# A nanobody against Comamonas methionyl-tRNA formyltransferase

A proline in a surface loop, its ring flanked by a valine, with another valine and a leucine following, marks this site on methionyl-tRNA formyltransferase from Comamonas. Nearby strands carry tryptophans and a tyrosine. Every structure described here, and every gain, loss or tie, is estimated by computation rather than measured.

Target, possibly a single domain: MSNPKTVQIIPANDWFFIHDAADSKRPVVHSIAAWALKEDGATVGLIGGVQTGPGTVSPVSRLVGVPPVLGTYKHLRDLSQAEREALESKS

Starting nanobody: QVQLVESGGGLVQAGGSLRLSCAASGSIFSSSDLGWYRQAPGKQRELVAAISSVDIPFYADSVKGRFTISRDNAKNTVYLQMNSLKPGDTAVYYCNLARHAGPRQYNYWGQGTQVTVSS

Predicted starting complex, target first:
Amino acid sequence: MSNPKTVQIIPANDWFFIHDAADSKRPVVHSIAAWALKEDGATVGLIGGVQTGPGTVSPVSRLVGVPPVLGTYKHLRDLSQAEREALESKS
Amino acid sequence: QVQLVESGGGLVQAGGSLRLSCAASGSIFSSSDLGWYRQAPGKQRELVAAISSVDIPFYADSVKGRFTISRDNAKNTVYLQMNSLKPGDTAVYYCNLARHAGPRQYNYWGQGTQVTVSS
């Protein structure tokens, strides 16, 4: 059984995917560049292909799906102070 | 709407192996992210391993090289092969299915299976 195909990519603004770091409760914040709409109705956030913070492996320059870990999507207005600091601390 | 049933847990001696399975009902398995989390008494639930709908795995540092996550979309089942088990791996292991409907995310959880590693 094959994976559902992407049928549309829609730009995103002011949306983020947040999860805990693997070794702590420190938030990791990924900016959502676009939404990938799948043929079965799923909608997955896509992140840019650049390093986004300390300890994050830099992917190639392209859009990839959010990490497959327990996390949540948040709008910019809903970010906590810790999440805003994690977003702004990119090296 | 989605039911997840874990199996394969049990008591094993340190250095031993177990294979966990999680069978999912419903039609959204192949488009979803799957994961294994664990919780020991008095501790918070922590990620063990996850695998994306495009088969990209992710592991906690504490299990890298010892555990392998895999998925079989034809059987709606996700697996965790656990080798070289240590007493610190003792926990209830939970299967997670995450459906992305951005900006919403829906998470489904199994009831958990106990893994006990004796020294």
């Amino acid at each position: 059984m094959s994976n559902p195909k992407t049928v549309q990519i829609i730009p995103a603004n002011d949306w983020f995917f947040i999860h805990d770091a693997a070794d702590s409760k420190r938030p990791v914040v990924h900016s959502i560049a676009a939404w990938a709409l799948k043929e079965d109705g799923a909608t997955v956030g896509l992140i840019g292909g650049v390093q986004t913070g300390p300890g994050t492996v830099s992917p190639v320059s392209r859009l990839v799906g959010v990490p497959p870990v327990l996390g949540t999507y948040k709008h910019l207005r809903d970010l906590s102070q810790a999440e805003r600091e994690a977003l702004e601390s990119k090296s | 709407q989605v039911q997840l049933v874990e199996s394969g847990g049990g008591l094993v001696q340190a250095g031993g192996s177990l294979r966990l399975s999680c069978a999912a009902s419903g039609s959204i398995f192949s488009s979803s992210d799957l994961g294994w989390y664990r919780q020991a008494p008095g501790k918070q639930r922590e990620l063990v391993a996850a695998i994306s709908s495009v088969d990209i795995p992710f592991y906690a540092d504490s299990v890298k090289g010892r555990f392998t996550i895999s998925r079989d979309n034809a059987k709606n089942t996700v697996y965790l092969q656990m080798n070289s088990l240590k007493p610190g791996d003792t926990a209830v292991y939970y299967c997670n299915l995450a459906r992305h409907a951005g900006p919403r995310q829906y998470n489904y959880w199994g009831q958990g299976t106990q893994v006990t590693v004796s020294s």

Numbering runs sequentially along each chain, without an antibody scheme. At the start, the binder's CDR2 lies against target Pro68, its framework covers target Val69 and Leu70, and CDR3 pairs backbone to backbone with target Thr43. All mutations are in the binder, and each variant is compared with the parent, the best design so far.

1. What happens when serine 31 and serine 52 both go to glycine? Ser31 in CDR1 packs against target Pro4 and hydrogen-bonds to target Asp40, while Ser52 in CDR2 rests on target Pro68. The variant ranks better and becomes the parent. Both glycines only graze their old partners, so contacts do not explain the gain; extra backbone freedom might.

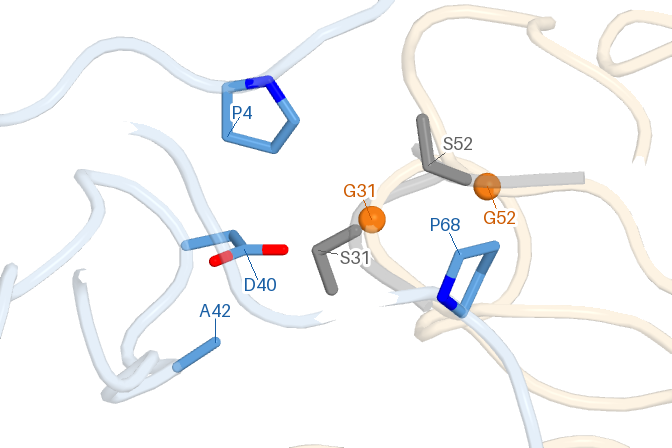
Serines 31 and 52 to glycine near target Pro4, Asp40 and Pro68, with old side chains gray, new ones orange and target residues blue. Each close-up shows one of several predicted models, with close polar atoms joined by dashes; only those that persist from model to model count as bonds in the text.

2. How does glycine 31 to serine fare with proline 103 to lysine? Gly31 skims target Pro4 and Asp40, and Pro103 in CDR3 packs against target Trp15 and Trp35. The calculation strongly disfavors the pair. No reliable pose emerges, so neither mutation can be singled out.

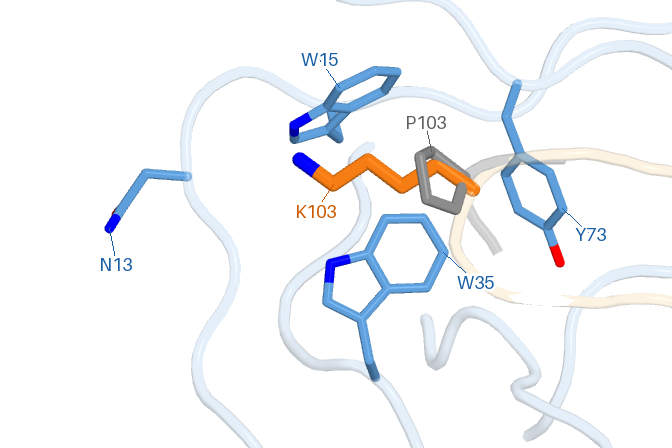
Proline 103 to lysine, overlaid on the parent's pose near target Trp15, Trp35 and Tyr73.

3. What comes of phenylalanine 58 to tryptophan and arginine 104 to methionine? Phe58 in CDR2 lies on target Pro68, and Arg104 in CDR3 brushes target Tyr73. This variant ranks far worse. Its placement is uncertain, though the larger ring could crowd the proline's loop, or the lost charge could matter.

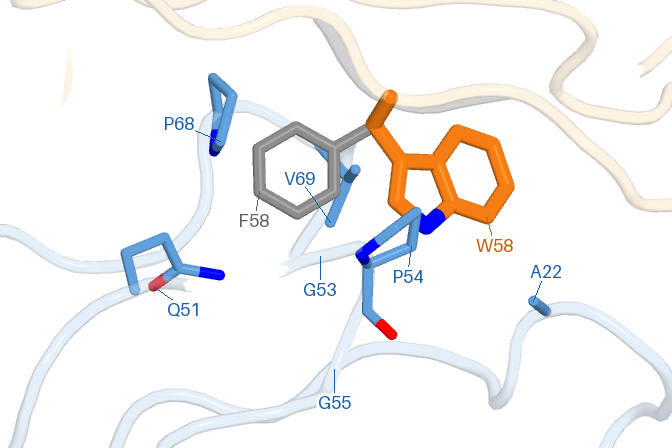
Phenylalanine 58 to tryptophan, overlaid on the parent's pose near target Pro68 and Val69.

4. Is there room for valine 54 to isoleucine and alanine 101 to tyrosine? Val54 in CDR2 just reaches target Asn3, and Ala101 in CDR3 lightly touches target Thr43. The result ranks much worse, with no dependable pose. Tyrosine adds by far the more bulk and may obstruct CDR3's approach to the strand, but it is not tested alone.

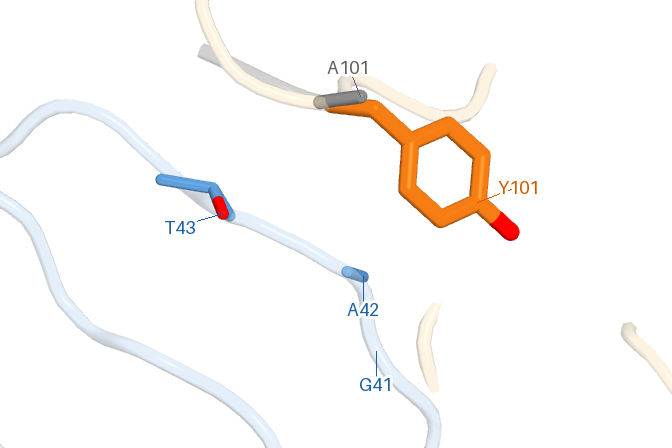
Alanine 101 to tyrosine beside target Gly41, Ala42 and Thr43.

5. What about phenylalanine 58 to leucine with arginine 99 to threonine? Phe58 covers target Pro68. Arg99 in CDR3 forms a salt bridge with target Asp40, hydrogen-bonds to its backbone and packs on target Ala42. The pair is heavily disfavored, and the complex cannot be modelled with confidence. Threonine has neither arginine's charge nor its reach, which makes it a plausible cause.

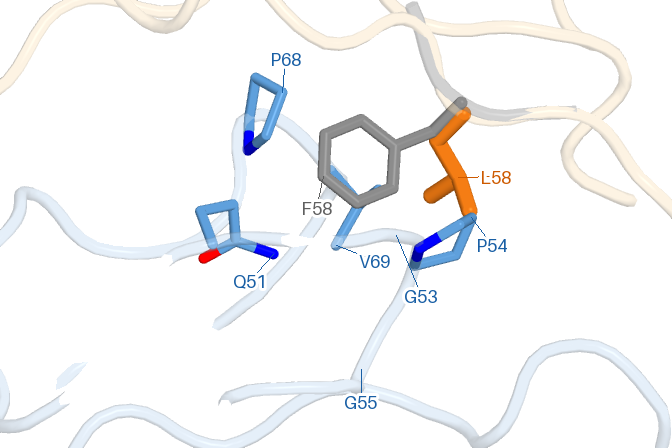
Phenylalanine 58 to leucine, overlaid on the parent's pose near target Pro68 and Val69.

6. How does CDR3 take arginine 104 to tyrosine and asparagine 107 to phenylalanine? The old residues make glancing contact with target Tyr73 and Leu70, respectively. The variant ranks far worse. Phe107 packs on Leu70 and Tyr104 stays peripheral, but the binder shifts and its Ala50 leaves target Val69. The new hydrophobic contact seems to come at the expense of the overall fit.

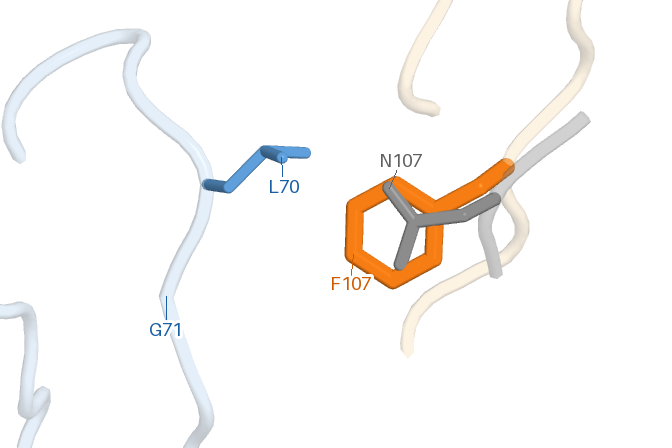
Asparagine 107 to phenylalanine beside target Leu70 and Gly71.

7. What do serine 30 to asparagine and arginine 99 to lysine do? Ser30 in CDR1 grazes target Ser2 and Pro4, while Arg99 holds target Asp40 and Ala42. The calculation disfavors them. Asn30 makes only faint contacts, and Lys99 keeps the salt bridge but loses the backbone hydrogen bond and the packing. Arginine's broad, flat guanidinium probably supplies more than charge here.

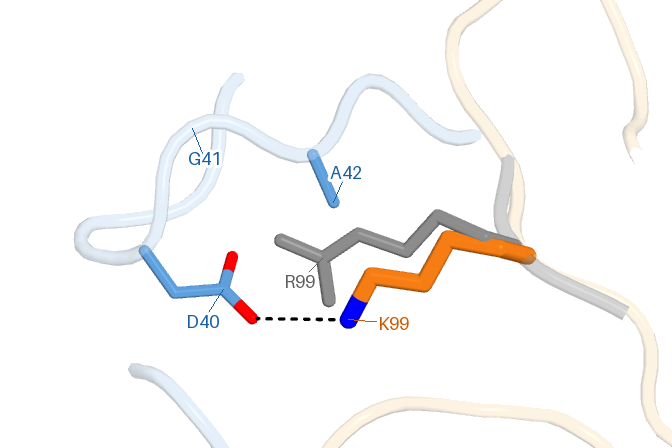
Arginine 99 to lysine beside target Asp40, Gly41 and Ala42.

8. Where do glycine 102 to alanine and asparagine 107 to phenylalanine lead? Gly102 in CDR3 shares a backbone hydrogen bond with target Thr43, and Asn107 skims target Leu70. This pair ranks worse. Ala102 keeps the bond and packs against target Trp35, Thr43 and Tyr73, and Phe107 meets Leu70. However, binder Pro103 loses Trp35 and binder Ala50 loses target Val69, suggesting that added bulk displaces existing contacts.

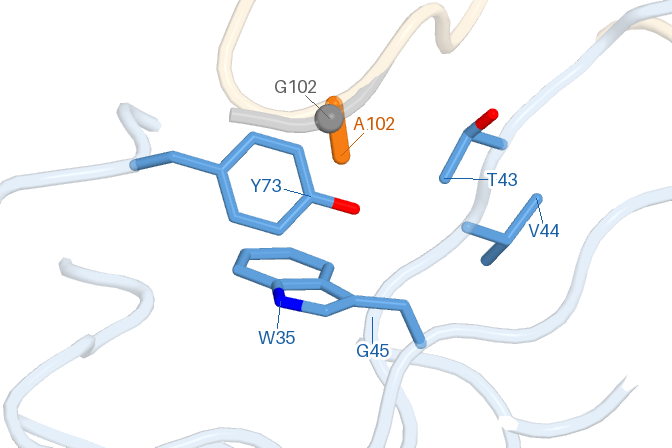
Glycine 102 to alanine among target Trp35, Thr43 and Tyr73.

9. How does CDR2 respond to alanine 50 to glutamate and phenylalanine 58 to leucine? Both old residues pack on target Pro68, and Ala50 also meets target Val69. The variant ranks much worse and finds no convincing pose. Burying a carboxylate against this nonpolar loop would be costly, so glutamate is the likelier culprit.

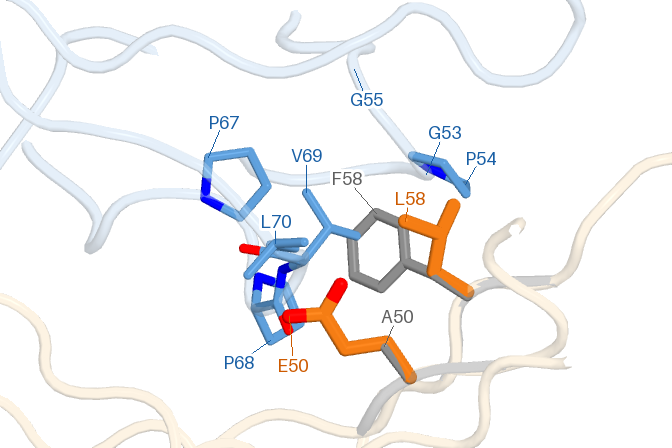
Alanine 50 to glutamate and phenylalanine 58 to leucine, overlaid on the parent's pose near target Pro68 and Val69.

10. What follows from serine 53 to glutamate and glycine 102 to asparagine? Ser53 in CDR2 hydrogen-bonds to target Asn3, and Gly102 pairs with the backbone of target Thr43. The calculation strongly disfavors the variant. Asn102 keeps its bond, but Glu53 scarcely reaches Asn3 and the pose moves. Binder His100 abandons target Thr43, Val44 and Tyr73 for Pro68 and Val69, while binder Leu47 also gains Val69. Dislodging the histidine may be the main cost.

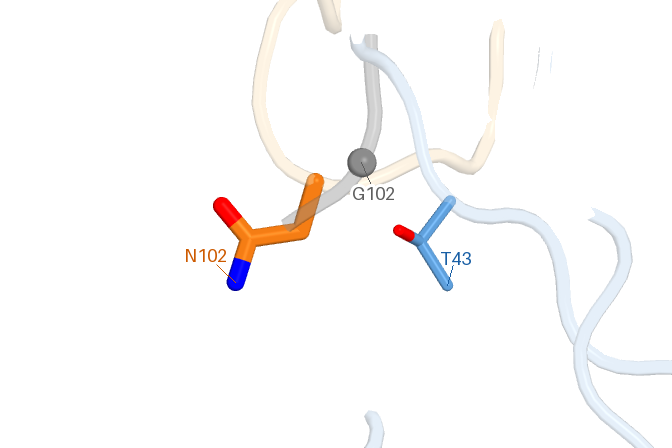
Glycine 102 to asparagine beside target Thr43, with the parent overlaid on the new pose.

11. What is the effect of arginine 99 to lysine and histidine 100 to arginine? Arg99 engages target Asp40 and Ala42. His100 in CDR3 pairs with the backbone of target Thr43, packs on target Val44 and Tyr73, and hydrogen-bonds to that tyrosine. The variant ranks far worse, without a trustworthy pose. It falls further than the earlier Lys99 variant, hinting that a long, charged chain suits the histidine's largely nonpolar niche poorly.

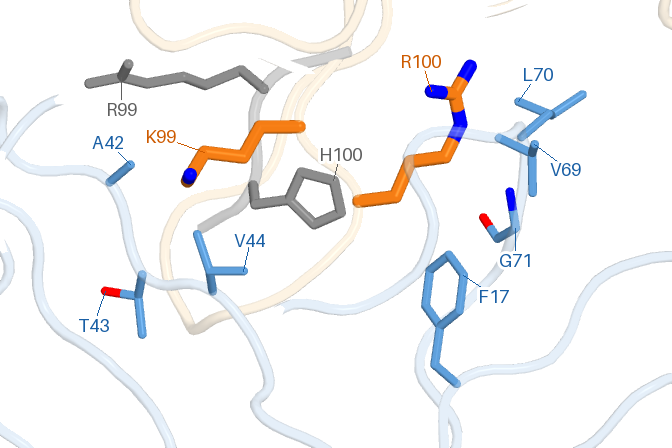
Arginine 99 to lysine and histidine 100 to arginine, overlaid on the parent's pose near target Phe17, Thr43 and Val44.

12. How do phenylalanine 58 to leucine and proline 103 to lysine work together? Phe58 sits on target Pro68, and Pro103 on target Trp15 and Trp35. The calculation favors this variant, which becomes the parent. Lys103 packs on both tryptophans, whose rings can suit a long chain with a positive tip, while Leu58 only brushes target Val69. Binder Gln105 trades target Tyr73 for Leu70 and a hydrogen bond to the Val69 backbone. Binder Ala50 loses Val69, and Gly102 loses its bond to target Thr43. Both mutations appeared earlier in poorly ranked pairs, so their value apparently depends on context.

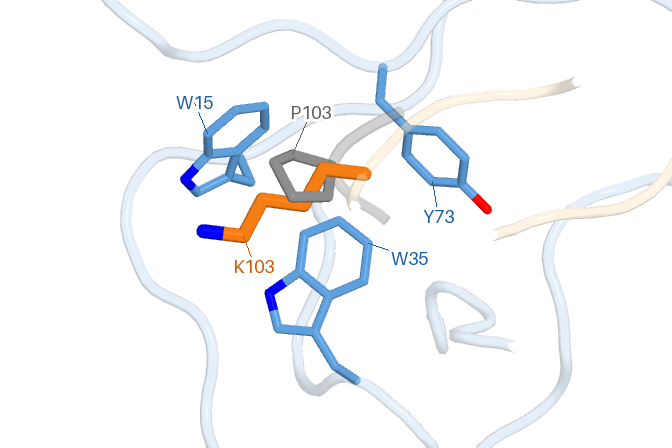
Proline 103 to lysine against target Trp15, Trp35 and Tyr73.

13. What results from glycine 31 to serine and aspartate 55 to glycine? Gly31 lightly touches target Asn3, Pro4 and Asp40, and Asp55 in CDR2 has no stable target partner. The pair ranks far worse. No credible pose is found, and the old contacts offer no explanation.

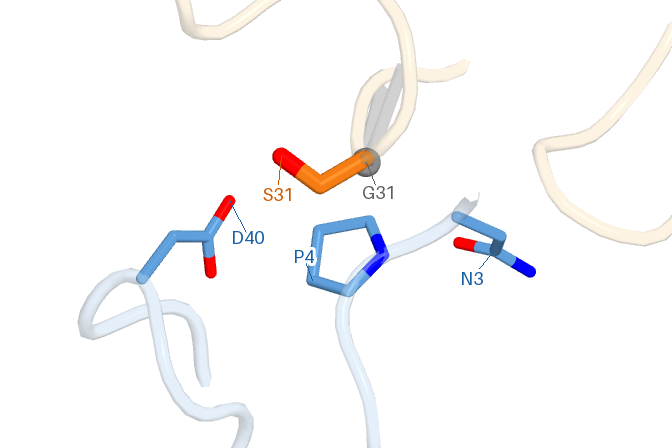
Glycine 31 to serine, overlaid on the parent's pose near target Asn3, Pro4 and Asp40.

14. And glycine 31 to serine with isoleucine 51 to valine? Gly31 has the same light contacts, and Ile51 in CDR2 grazes target Pro68. The variant ranks about level, so the parent stays. Ser31 regains its packing on target Pro4 and its hydrogen bond to target Asp40, Val51 remains marginal, and binder Asn73 bonds to target Asn3. Serine can evidently fit at 31, though these extra contacts bring no net gain.

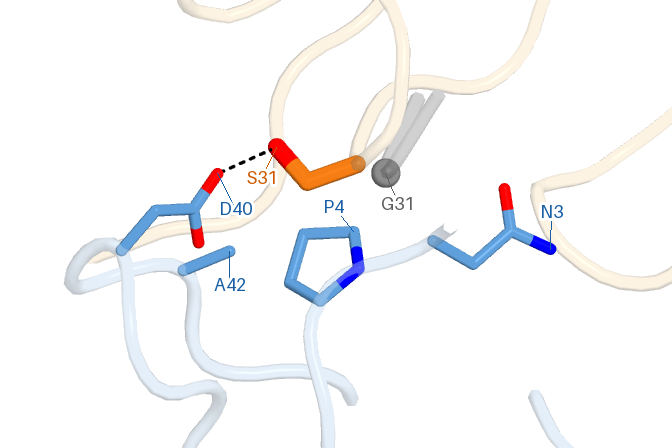
Glycine 31 to serine near target Asn3, Pro4 and Asp40.

15. What becomes of serine 53 to valine with arginine 104 to threonine? Ser53 hydrogen-bonds through its backbone to target Asn3, and Arg104 just touches target Tyr73. The calculation heavily disfavors the pair and cannot place it reliably. Every variant replacing either residue has fared badly, perhaps through loop shape or charge, but none isolates a cause.

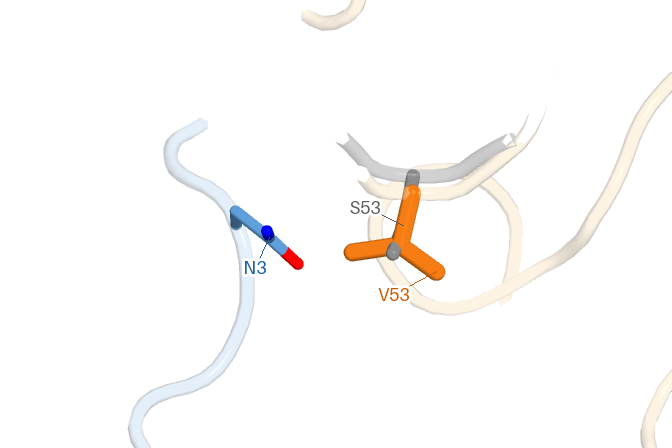
Serine 53 to valine, overlaid on the parent's pose near target Asn3.

16. How do glycine 52 to serine and aspartate 55 to glycine compare with the parent? Gly52 skims target Pro68, while Asp55 makes no lasting contact. The variant ranks better and is the new parent. Ser52 packs on Pro68, as binder Leu58 now does too, and Gly55 stays clear of the target. Binder Ser53 loses its bond to target Asn3, and binder Gln105 leaves target Leu70. Closer packing around the proline may explain the gain, possibly helped by a more flexible CDR2 turn.

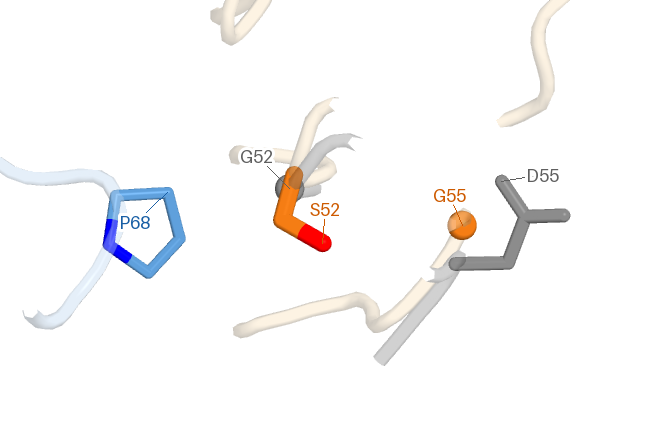
Glycine 52 to serine and aspartate 55 to glycine, shown with target Pro68.

17. What happens with leucine 58 to valine and histidine 100 to tryptophan? Leu58 rests on target Pro68. His100 packs among target Phe17, Val44 and Tyr73 and hydrogen-bonds to Tyr73 and the Thr43 backbone. This variant ranks much worse, with no secure pose. Tryptophan may overfill the histidine's niche, and valine may fall short of the proline.

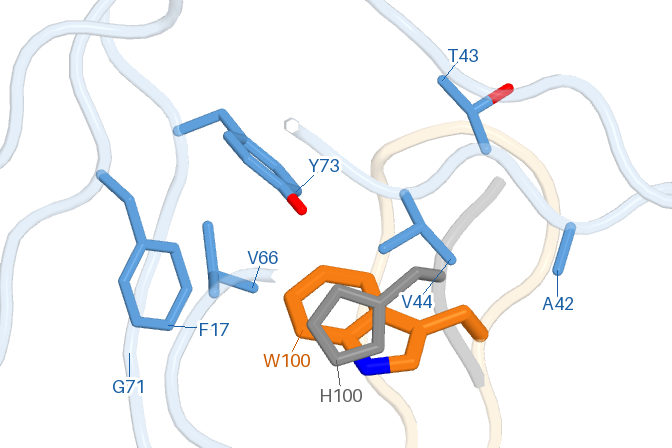
Histidine 100 to tryptophan among target Phe17, Thr43, Val44 and Tyr73.

18. How does alanine 50 to glutamate do alongside arginine 99 to tyrosine? Ala50 packs on target Pro68, and Arg99 grips target Asp40 and Ala42. The pair is strongly disfavored, and its pose is unresolved. Either mutation could be responsible, since one puts a charge against the proline and the other removes the aspartate's positive partner.

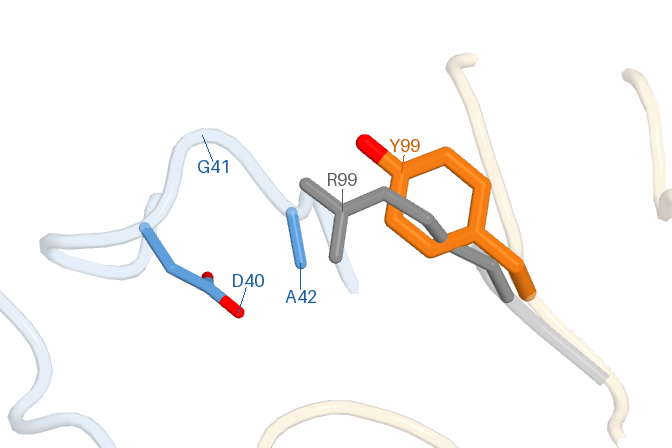
Arginine 99 to tyrosine, overlaid on the parent's pose near target Asp40, Gly41 and Ala42.

19. What do glycine 31 to lysine and aspartate 33 to tyrosine bring to CDR1? Gly31 brushes target Pro4 and Asp40, and Asp33 packs on target Pro68. The variant ranks far worse and yields no believable pose. Lysine might seem a match for Asp40, but both replacements are much larger and may not fit.

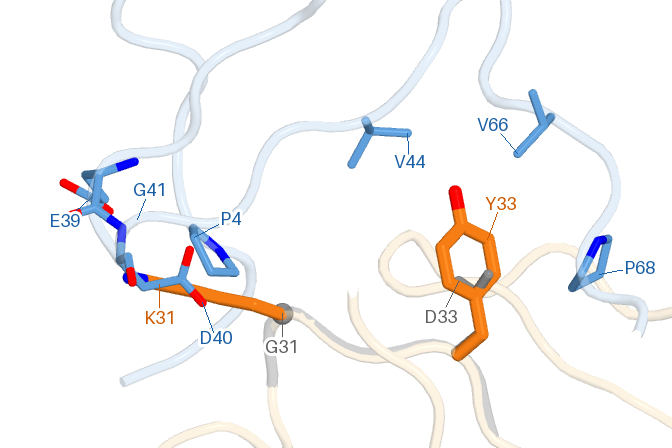
Glycine 31 to lysine and aspartate 33 to tyrosine, overlaid on the parent's pose near target Pro4, Asp40 and Pro68.

Variant 16 is the best overall, ranking far better than the start with a confidently predicted interface. It carries serine 31 to glycine, aspartate 55 to glycine, phenylalanine 58 to leucine and proline 103 to lysine, with position 52 back at serine.

Final nanobody: QVQLVESGGGLVQAGGSLRLSCAASGSIFSGSDLGWYRQAPGKQRELVAAISSVGIPLYADSVKGRFTISRDNAKNTVYLQMNSLKPGDTAVYYCNLARHAGKRQYNYWGQGTQVTVSS

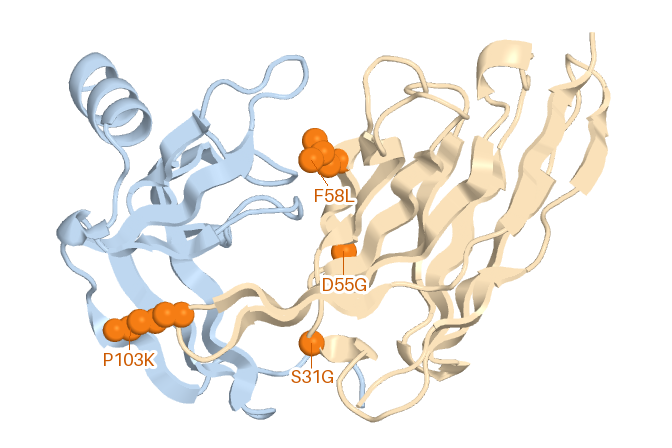
The final complex, with the target pale blue, the binder pale orange and side chains that differ from the start as orange spheres.

What does this target want from a binder? In CDR3, the predictions favor arginine at 99 for target Asp40 and Ala42, and histidine at 100, compact and able to hydrogen-bond, among target Phe17, Val44 and Tyr73. They favor small residues at 101 and 102 beside target Thr43, and lysine at 103 against target Trp15 and Trp35 when position 58 is leucine.

Around target Pro68, they favor the modest side chains of binder Asp33, Ala50, Ser52 and Leu58. The binder's Tyr37 and Trp109 cover target Leu70, while its Ser30, Gln44 and Gln105 add hydrogen bonds, though those of the framework and Gln105 are never varied.

The predictions disfavor variants that replace Arg99, His100, Ser53 or Arg104, put glutamate at 50, or add bulk at 31, 33, 101, 102 or 107. Since mutations always come in pairs, these preferences are inferences, and an added contact alone is a poor guide to predicted binding.